# Mutating a minibinder against a Ligilactobacillus murinus pathogenicity island protein

The target is a pathogenicity island protein from Ligilactobacillus murinus, or possibly one domain of it.

Target sequence: MKKNQTREKIDEIKEIILDYLSYRHVMNFAEIELIFDLFGIDWQGDQIIGKTKQNIVFWQGWNKETTKAFYELFNDHKIFIIPTKKALPVYDEFEIKPLIPITHDPKAYYNDLHWLPSLILDEVSTGIK

Starting binder: PKRFIKSLMKRVGKYKDMSLEEFMKAIQKKLERLGFLYDLSPKELEKVKKEVRKEFKKFKKKQ

Modelled complex:
């Protein structure tokens, strides 16, 4: 019972993320949290989306279900994470940011966690201007 | 917004004991957030509200 409900919840989360992105084409992690709230998705937790060996964080604070849903979309090439300084003004608008040092170097290795501000797209080939 | 209405109506059971106006007031913040996130004009938002009212009335008739 619990595993079937978890799979169904993950699939619902994936559909909601993709539907919003298909309308907007560009979004950030803060927007996704607002979308979760709008659709009554329980999302809060302690998971990190990032490059663990480098201590680089794309986002943090999601639960296992929303994190898994996001990674499935990423691994299936349905969404793309694009590091860019242009993400910062957008996050300022939502007043939601990780409280850790910022980096703009996706290849750097750190001794402590650093946030790499990024946008999320449905097509990498078109890019962000 | 069609997906929002579908999602809302899937969870409408928690509002089963409310009147139409109590329901619309209870979801007012959700409607405001919807308009913000999808850049809806006031006219577009009123269309969504009208459809939500219609769907809630259908739900109440089935009870």
């Amino acid at each position: 019972m619990k595993k079937n409900q978890t799979r169904e919840k993950i699939d619902e989360i994936k559909e909601i993320i993709l539907d919003y992105l298909s309308y907007r084409h560009v979004m950030n992690f803060a927007e996704i949290e607002l979308i979760f709230d709008l659709f009554g998705i329980d999302w809060q937790g302690d998971q990190i989306i990032g490059k663990t060996k480098q201590n680089i964080v794309f986002w943090q604070g999601w639960n296992k279900e929303t994190t898994k849903a996001f990674y499935e979309l990423f691994n299936d090439h349905k969404i793309f994470i694009i590091p860019t300084k242009k993400a910062l003004p957008v996050y300022d608008e939502f007043e939601i940011k990780p409280l850790i040092p910022i980096t703009h170097d996706p290849k750097a290795y750190y001794n402590d966690l650093h946030w790499l501000p990024s946008l999320i797209l449905d097509e990498v080939s078109t890019g962000i201007k | 917004p069609k997906r929002f209405i579908k999602s809302l109506m899937k969870r409408v059971g928690k509002y089963k004991d409310m009147s139409l106006e109590e329901f619309m007031k209870a979801i007012q913040k959700k409607l405001e957030r919807l308009g913000f996130l999808y850049d809806l004009s006031p006219k577009e938002l009123e269309k969504v509200k009208k459809e939500v009212r219609k769907e809630f009335k259908k739900f109440k008739k089935k009870q």

Every structure and change in binding described here is predicted, not measured.

## p.Phe4Ile/p.Leu34Val/p.Leu37Gln

Q: Suppose someone swaps in these mutations. Is that an upgrade for binding?

A: No, a predicted downgrade. In the starting binder, Phe4 touches target Leu38 and Phe39, Leu34 touches target Leu38, and Leu37 rests on target Leu34 and Ile35. The mutant cannot be placed reliably, but smaller or more polar side chains plausibly cover this hydrophobic patch less well.

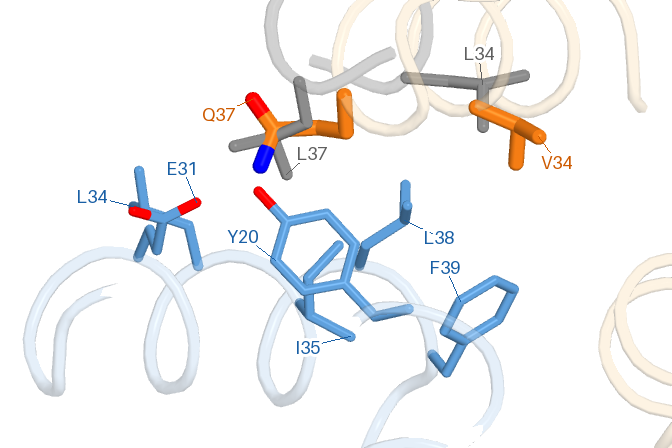
Binder p.Leu37Gln and p.Leu34Val near target Leu34, Ile35 and Leu38, with old side chains gray, new ones orange and target residues blue. Each close-up shows one of several predicted models, with close polar atoms joined by dashes; the text goes by what most predictions agree on, which may be fewer bonds.

## p.Arg3Glu/p.Lys30Leu/p.Tyr38Met

Q: Is this mutant a gain or a loss for binding, in your view?

A: A loss, by prediction, and its position is uncertain. Binder Arg3 forms a salt bridge with target Glu15, which glutamate would probably repel. Leucine cannot reproduce binder Lys30's hydrogen bond to the target Leu38 backbone, and methionine lacks the ring that binder Tyr38 sets against target Tyr20, Tyr23 and Ile35.

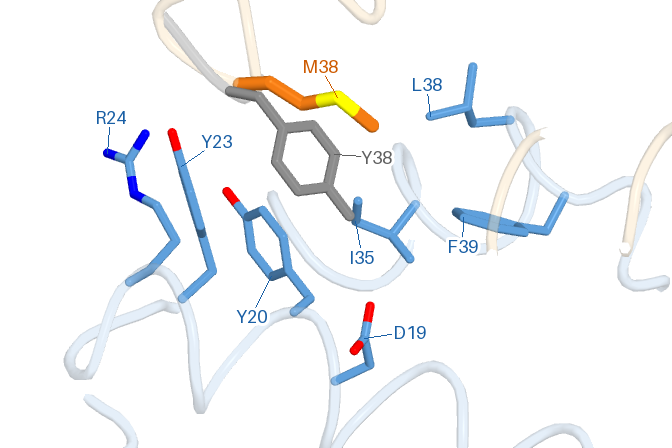
Binder p.Tyr38Met, overlaid on the earlier pose, near target Tyr20, Tyr23 and Ile35.

## p.Gly35Ala/p.Phe36Lys

Q: Would you expect these mutations to loosen the binder's hold?

A: No, the modelled hold tightens, and this becomes the running best. Neither new residue touches the target steadily, and binder Phe36's contact with target Phe94 is lost, so contacts do not explain the gain. Alanine may stabilize the binder's second helix better than glycine does.

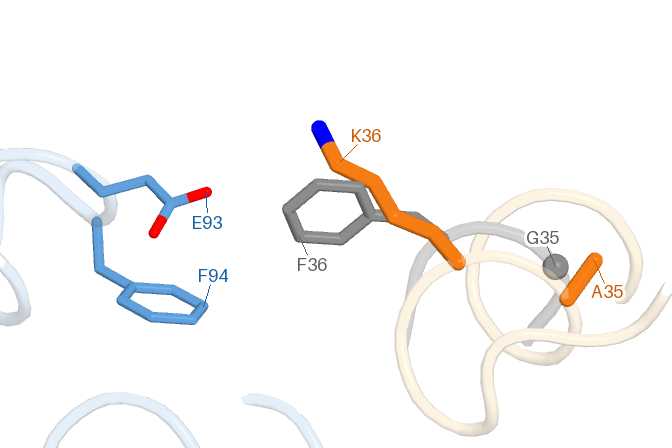
Binder p.Phe36Lys and p.Gly35Ala near target Glu93 and Phe94.

## p.Pro1Leu/p.Arg33Tyr/p.Leu37Gly

Q: Do these mutations reduce affinity for the target?

A: Yes, predicted affinity falls sharply, and no dependable pose emerges. In the running best, Pro1 only grazes target Tyr23, Arg33 leans on target Leu38, and Leu37 lies against target Tyr20, Leu34 and Ile35. Glycine removes that last side chain entirely, probably leaving a gap and a floppier helix.

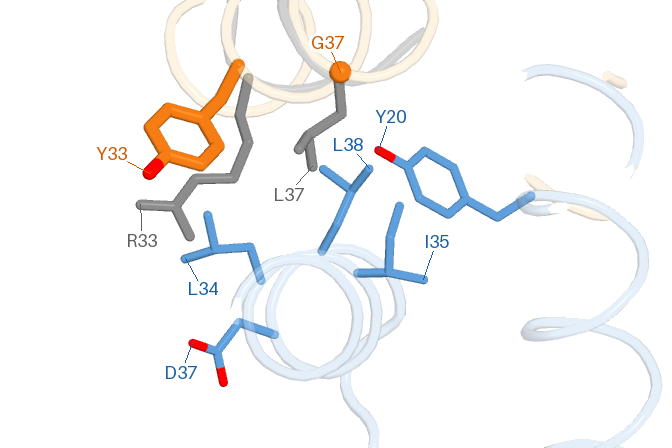
Binder p.Arg33Tyr and p.Leu37Gly, overlaid on the earlier pose, near target Tyr20, Leu34, Ile35 and Leu38.

## p.Arg11Tyr/p.Leu34Lys

Q: Suppose this pair goes in. Does binding get an upgrade?

A: No, a large predicted downgrade, with the placement unresolved. Binder Arg11 hydrogen-bonds to the target Leu38 backbone and touches Phe39 and Gly40, an arrangement a rigid ring may not match. Lysine at binder position 34 would put a charge where leucine meets the nonpolar target Leu38.

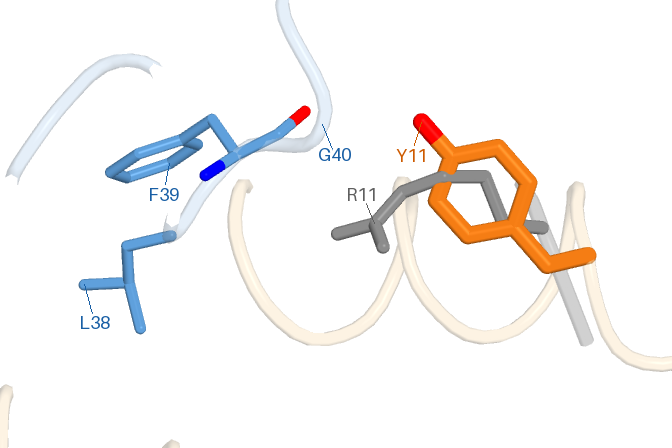
Binder p.Arg11Tyr, overlaid on the earlier pose, near target Leu38, Phe39 and Gly40.

## p.Phe4Met/p.Leu34Phe/p.Tyr38Asp

Q: Would you call this mutant a gain or a loss?

A: A heavy loss in computed binding, without a trustworthy pose. Binder Phe4 and Leu34 both contact target Leu38, and their replacements stay hydrophobic but change shape. Aspartate at binder position 38 trades a ring for a negative charge near the acidic target Asp19, which may be costlier still.

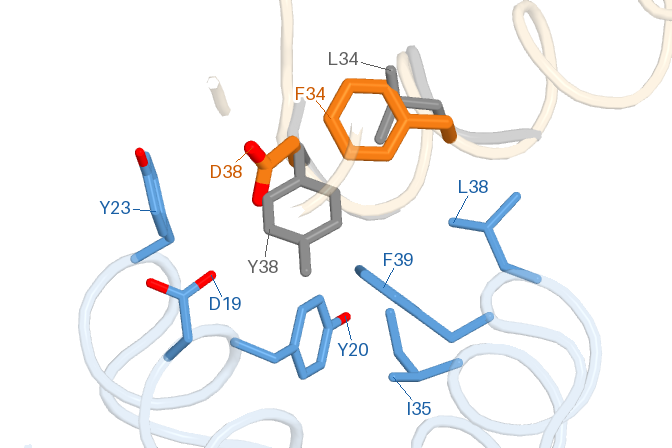
Binder p.Tyr38Asp and p.Leu34Phe, overlaid on the earlier pose, near target Asp19, Tyr20, Tyr23 and Leu38.

## p.Arg11Lys/p.Arg33Thr/p.Leu37Met/p.Tyr38Phe

Q: Would you expect this set to weaken the grip?

A: Yes, the predicted grip weakens. Binder Lys11 hydrogen-bonds to the target Gly40 backbone instead of Leu38's, and loses arginine's packing on Phe39 and Gly40. Binder Thr33 and Met37 keep their predecessors' partners, while Phe38 shifts its packing from target Tyr23 to Phe39. New hydrogen bonds to target Tyr23 and Arg24 apparently do not compensate.

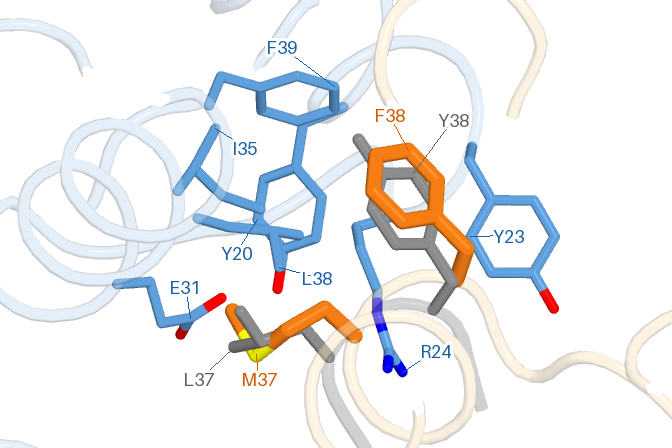
Binder p.Tyr38Phe and p.Leu37Met near target Tyr20, Tyr23, Arg24, Ile35 and Phe39.

## p.Arg3Lys/p.Ser7Gln/p.Arg11Lys

Q: Does this combination lower affinity?

A: Yes, it lowers computed affinity. Binder Lys3 keeps the salt bridge to target Glu15 but no longer touches Ile16 or Asp19. Binder Gln7 lacks serine's hydrogen bond to the target Phe39 backbone, and Lys11 only brushes target Phe39 and Gly40. Preserving charge seems insufficient when the fit changes.

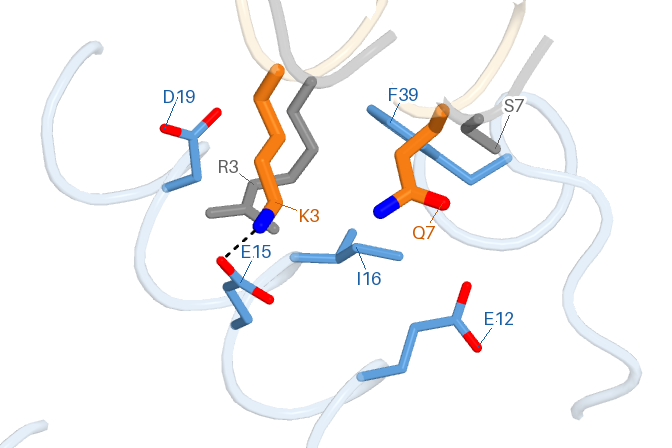
Binder p.Arg3Lys and p.Ser7Gln near target Glu15, Ile16, Asp19 and Phe39.

## p.Arg3Met/p.Phe4Thr/p.Leu37Arg

Q: Suppose these three are substituted. Is the result an upgrade?

A: No, a steep downgrade in predicted binding, with no clear placement. Methionine cannot keep binder Arg3's salt bridge to target Glu15. More important, perhaps, threonine would leave target Leu38 and Phe39 poorly covered, while arginine would bring a charge to the hydrophobic site around target Ile35.

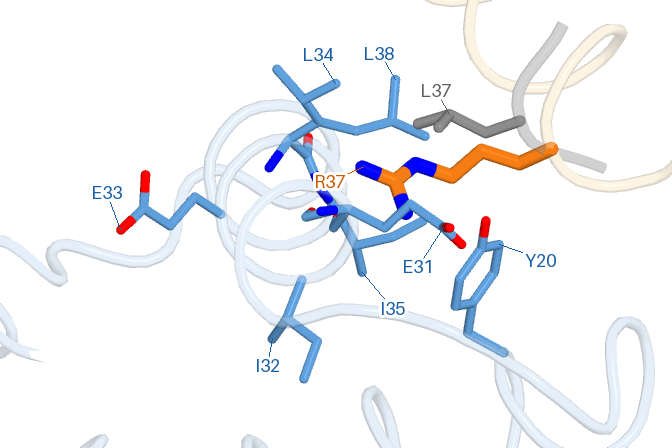
Binder p.Leu37Arg, overlaid on the earlier pose, near target Tyr20, Leu34 and Ile35.

## p.Arg33Tyr/p.Tyr38Met

Q: In your view, does binding gain or lose here?

A: It is predicted to lose badly, and the pose is indeterminate. Tyrosine may fit awkwardly where binder Arg33 meets target Leu38, and methionine may not replace binder Tyr38's stacking among target Tyr20, Tyr23 and Ile35. Both mutations appear in earlier losing mutants, but neither is tested alone.

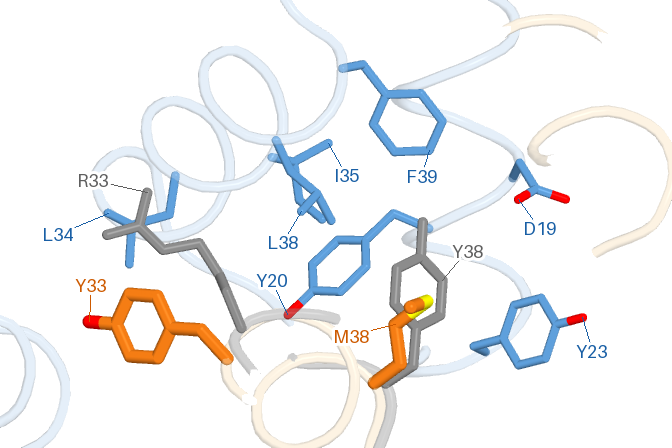
Binder p.Tyr38Met and p.Arg33Tyr, overlaid on the earlier pose, near target Tyr20, Tyr23, Ile35 and Leu38.

## p.Ser7Thr/p.Arg33Tyr/p.Leu37Tyr

Q: Would you expect a looser hold from this mutant?

A: Yes, the modelled hold is much looser, and the new contacts are uncertain. Threonine adds a methyl group where binder Ser7 hydrogen-bonds to the target Phe39 backbone. The two tyrosines may crowd the surface around target Leu34, Ile35 and Leu38, previously covered by binder Arg33 and Leu37.

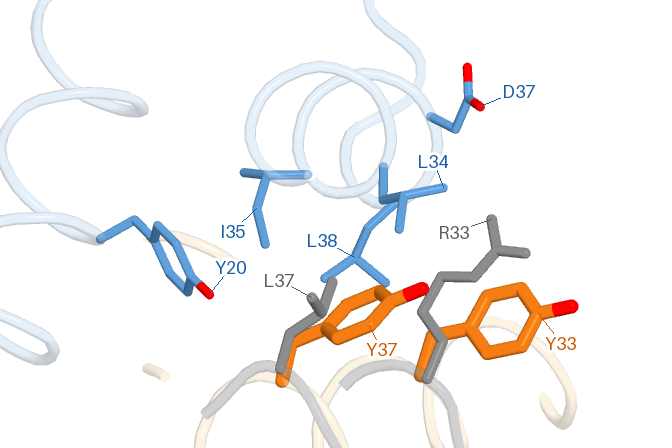
Binder p.Leu37Tyr and p.Arg33Tyr near target Tyr20, Leu34, Ile35 and Leu38.

## p.Lys6Arg/p.Arg33Leu/p.Lys61Arg

Q: Do these mutations reduce the binder's affinity?

A: No, they raise predicted affinity and join the running best. Binder Leu33 touches both target Leu34 and Leu38, whereas arginine reaches only Leu38. Binder positions 6 and 61 make no steady contact before or after, and Arg3 loses touch with target Ile16. Leucine meeting leucines is the likeliest explanation, though it is not isolated.

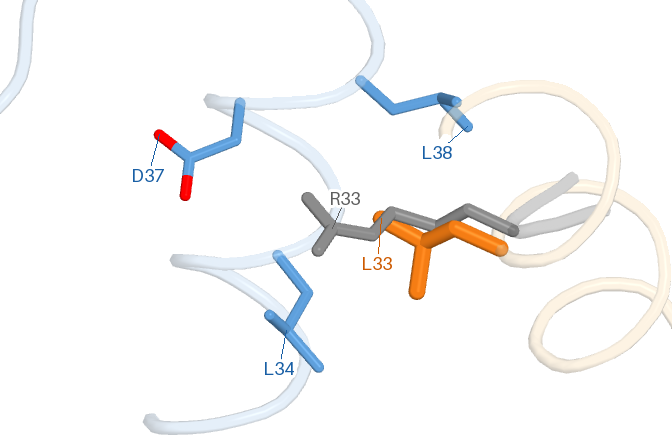
Binder p.Arg33Leu near target Leu34, Asp37 and Leu38.

## p.Lys36Phe/p.Tyr38Phe

Q: Suppose both positions become phenylalanine. Is that an upgrade?

A: No, a computed downgrade. Binder Phe36 regains target Phe94, which lysine scarcely reaches. Binder Phe38 keeps target Tyr20 and Ile35 but trades packing on Tyr23 for a backbone hydrogen bond, while binder Ser7 stops packing against target Phe39. Removing the tyrosine hydroxyl may subtly shift the interface.

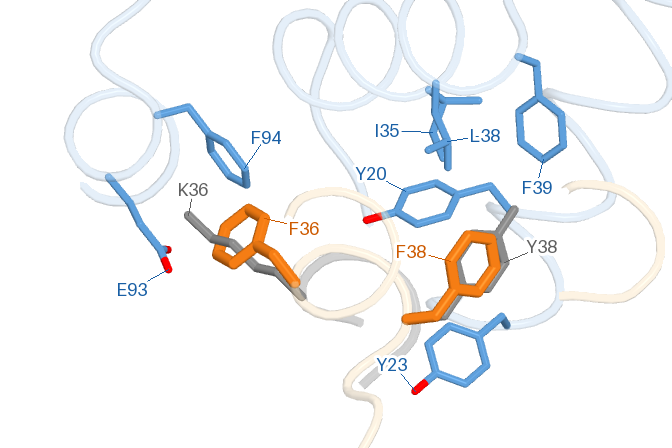
Binder p.Tyr38Phe and p.Lys36Phe near target Tyr20, Tyr23, Ile35 and Phe94.

## p.Arg3Leu/p.Lys14Pro/p.Lys36Phe

Q: Do you judge this mutant a gain or a loss?

A: A predicted gain, and the new running best. Binder Leu3 gives up salt bridges to target Glu15 and Asp19 but nestles against both, along with Ile16 and Phe39. Binder Arg6 now pairs with target Glu15, and Arg11 with Glu12 and the Gly40 backbone, apparently taking over the polar work, although binder Asp39 loses its bridge to target Arg24.

Binder Pro14 makes no steady contact, and Phe36 again meets target Phe94. Its presence in this winner points to p.Tyr38Phe as the previous mutant's more likely liability.

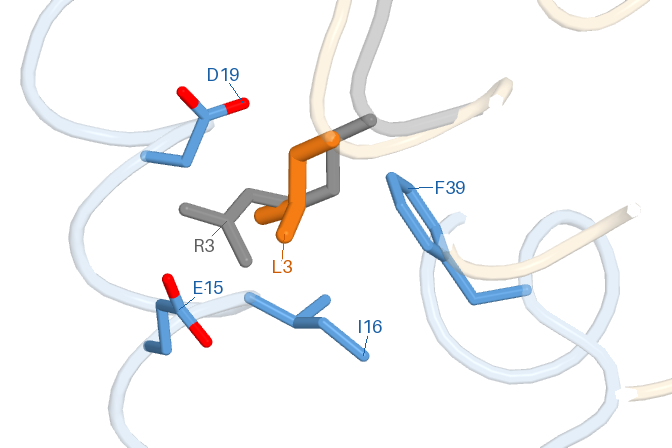
Binder p.Arg3Leu near target Glu15, Ile16, Asp19 and Phe39.

## p.Leu3Lys/p.Ser7Leu/p.Arg11Gln

Q: Would you expect these changes to loosen the hold?

A: Yes, greatly, according to the prediction. Binder Lys3 pairs with target Glu15, but leucine's packing and Arg6's salt bridge vanish. Binder Leu7 cannot make serine's hydrogen bond, and Gln11 loses the bonds to target Glu12 and Gly40. Binder Phe4 moves from target Leu38 toward Glu15, Ile16 and Asp19, suggesting that the first helix slips.

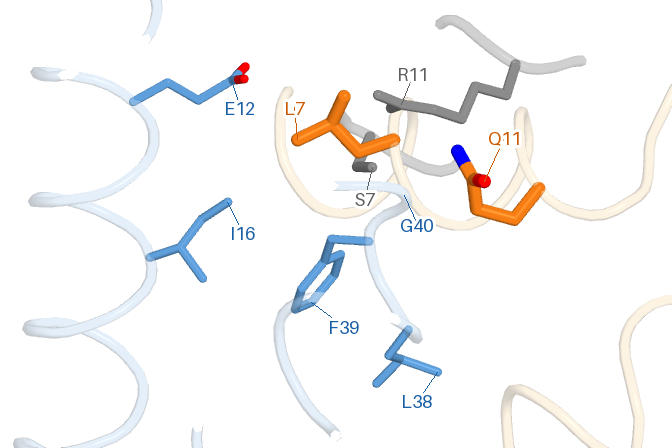
Binder p.Arg11Gln and p.Ser7Leu near target Glu12, Phe39 and Gly40, with the old binder overlaid on the new pose.

## p.Arg11Val/p.Leu33Ser/p.Phe36His/p.Leu37Met

Q: Does this set cut affinity for the target?

A: Yes, expected affinity drops substantially. Binder Val11 loses arginine's links to target Glu12 and Gly40, Ser33 hardly reaches target Leu38, and His36 lets go of target Phe94. Binder Met37 keeps leucine's partners and adds target Glu31, seemingly too little to offset the losses across both helices.

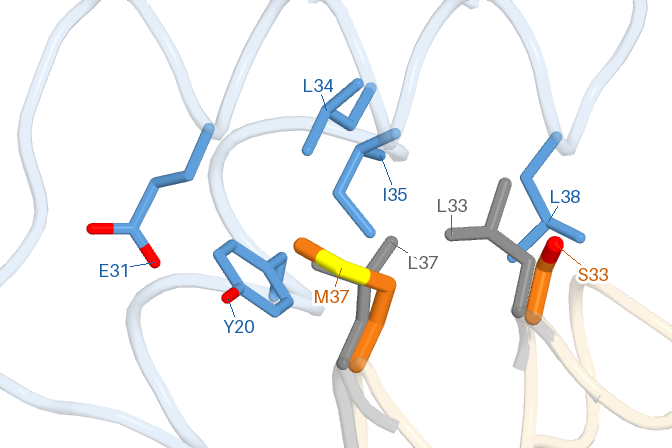
Binder p.Leu37Met and p.Leu33Ser near target Tyr20, Glu31, Leu34, Ile35 and Leu38.

## p.Ser7Val/p.Lys30Met/p.Leu37Trp

Q: Suppose someone introduces these mutations. Is binding upgraded?

A: No, predicted binding is severely downgraded. Binder Trp37 reaches further, to target Glu31 and Phe94. However, Val7 loses the hydrogen bond to the target Phe39 backbone, and Met30 loses those to the Asp37 and Leu38 backbones. Binder Arg11 also leaves target Gly40, and Leu33 leaves target Leu38. Extra bulk appears a poor substitute for these anchors.

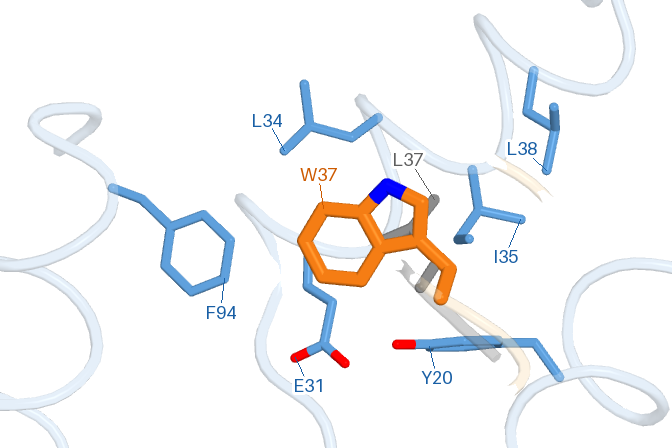
Binder p.Leu37Trp near target Tyr20, Glu31, Leu34, Ile35 and Phe94.

## p.Lys2Arg/p.Leu31Phe/p.Asp39Gly/p.Lys47Glu

Q: Would you say this mutant is a gain or a loss?

A: A computed gain, making it the running best. None of the new residues contacts the target steadily, and the old binder Asp39 only skims target Arg24, so the contacts leave this unexplained. Phe31 might improve the binder's internal packing, or Gly39 might ease the turn after its second helix.

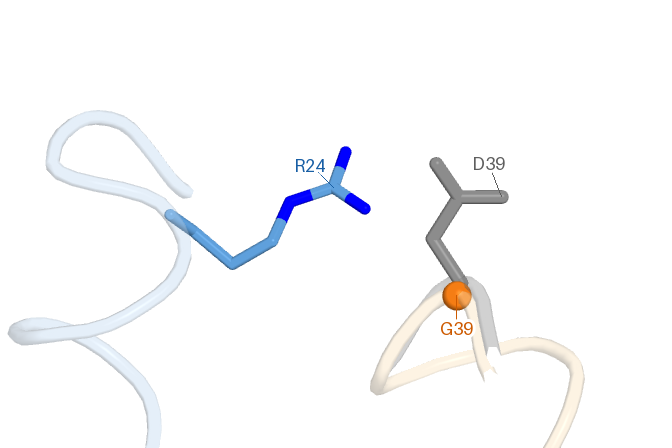
Binder p.Asp39Gly near target Arg24.

## The resulting design

That last mutant is the overall best, with a confidently modelled interface and far better predicted binding than the start.

Final binder: PRLFIRSLMKRVGPYKDMSLEEFMKAIQKKFELLAFLYGLSPKELEEVKKEVRKEFKKFKRKQ

It carries p.Lys2Arg/p.Arg3Leu/p.Lys6Arg/p.Lys14Pro/p.Leu31Phe/p.Arg33Leu/p.Gly35Ala/p.Asp39Gly/p.Lys47Glu/p.Lys61Arg, with position 36 back to its original phenylalanine.

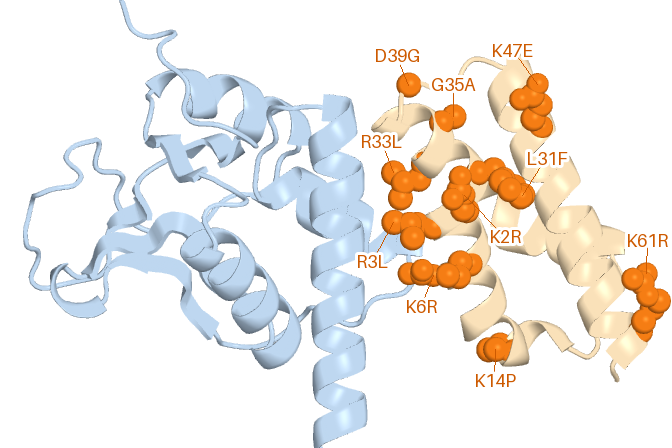
The final complex, with the target pale blue, the binder pale orange and side chains that differ from the start as orange spheres.

## What this target wants from a binder

The predictions favor close hydrophobic coverage of target Tyr20, Leu34, Ile35, Leu38 and Phe39. Binder Leu3 and Phe4 supply it from the first helix, and Leu33, Leu34 and Leu37 from the second. Binder Tyr38 adds a ring against target Tyr20, Tyr23 and Ile35, plus a hydrogen bond to Asp19. Binder Phe36 meets target Phe94 but seems less essential.

Around that patch, they favor precise polar partners. Binder Arg6 pairs with target Glu15, and Lys10 and Arg11 with Glu12. The small Ser7 and long Arg11 and Lys30 hydrogen-bond to the target backbone from Asp37 to Gly40.

They disfavor charges at binder positions 34, 37 and 38, tyrosine at 33, and larger residues at 7. Every mutant replacing binder Phe4, Ser7, Arg11, Lys30, Leu34, Leu37 or Tyr38 fares worse, even with conservative changes. Because mutations always come in groups, that is a reason to keep these residues rather than proof that each is indispensable.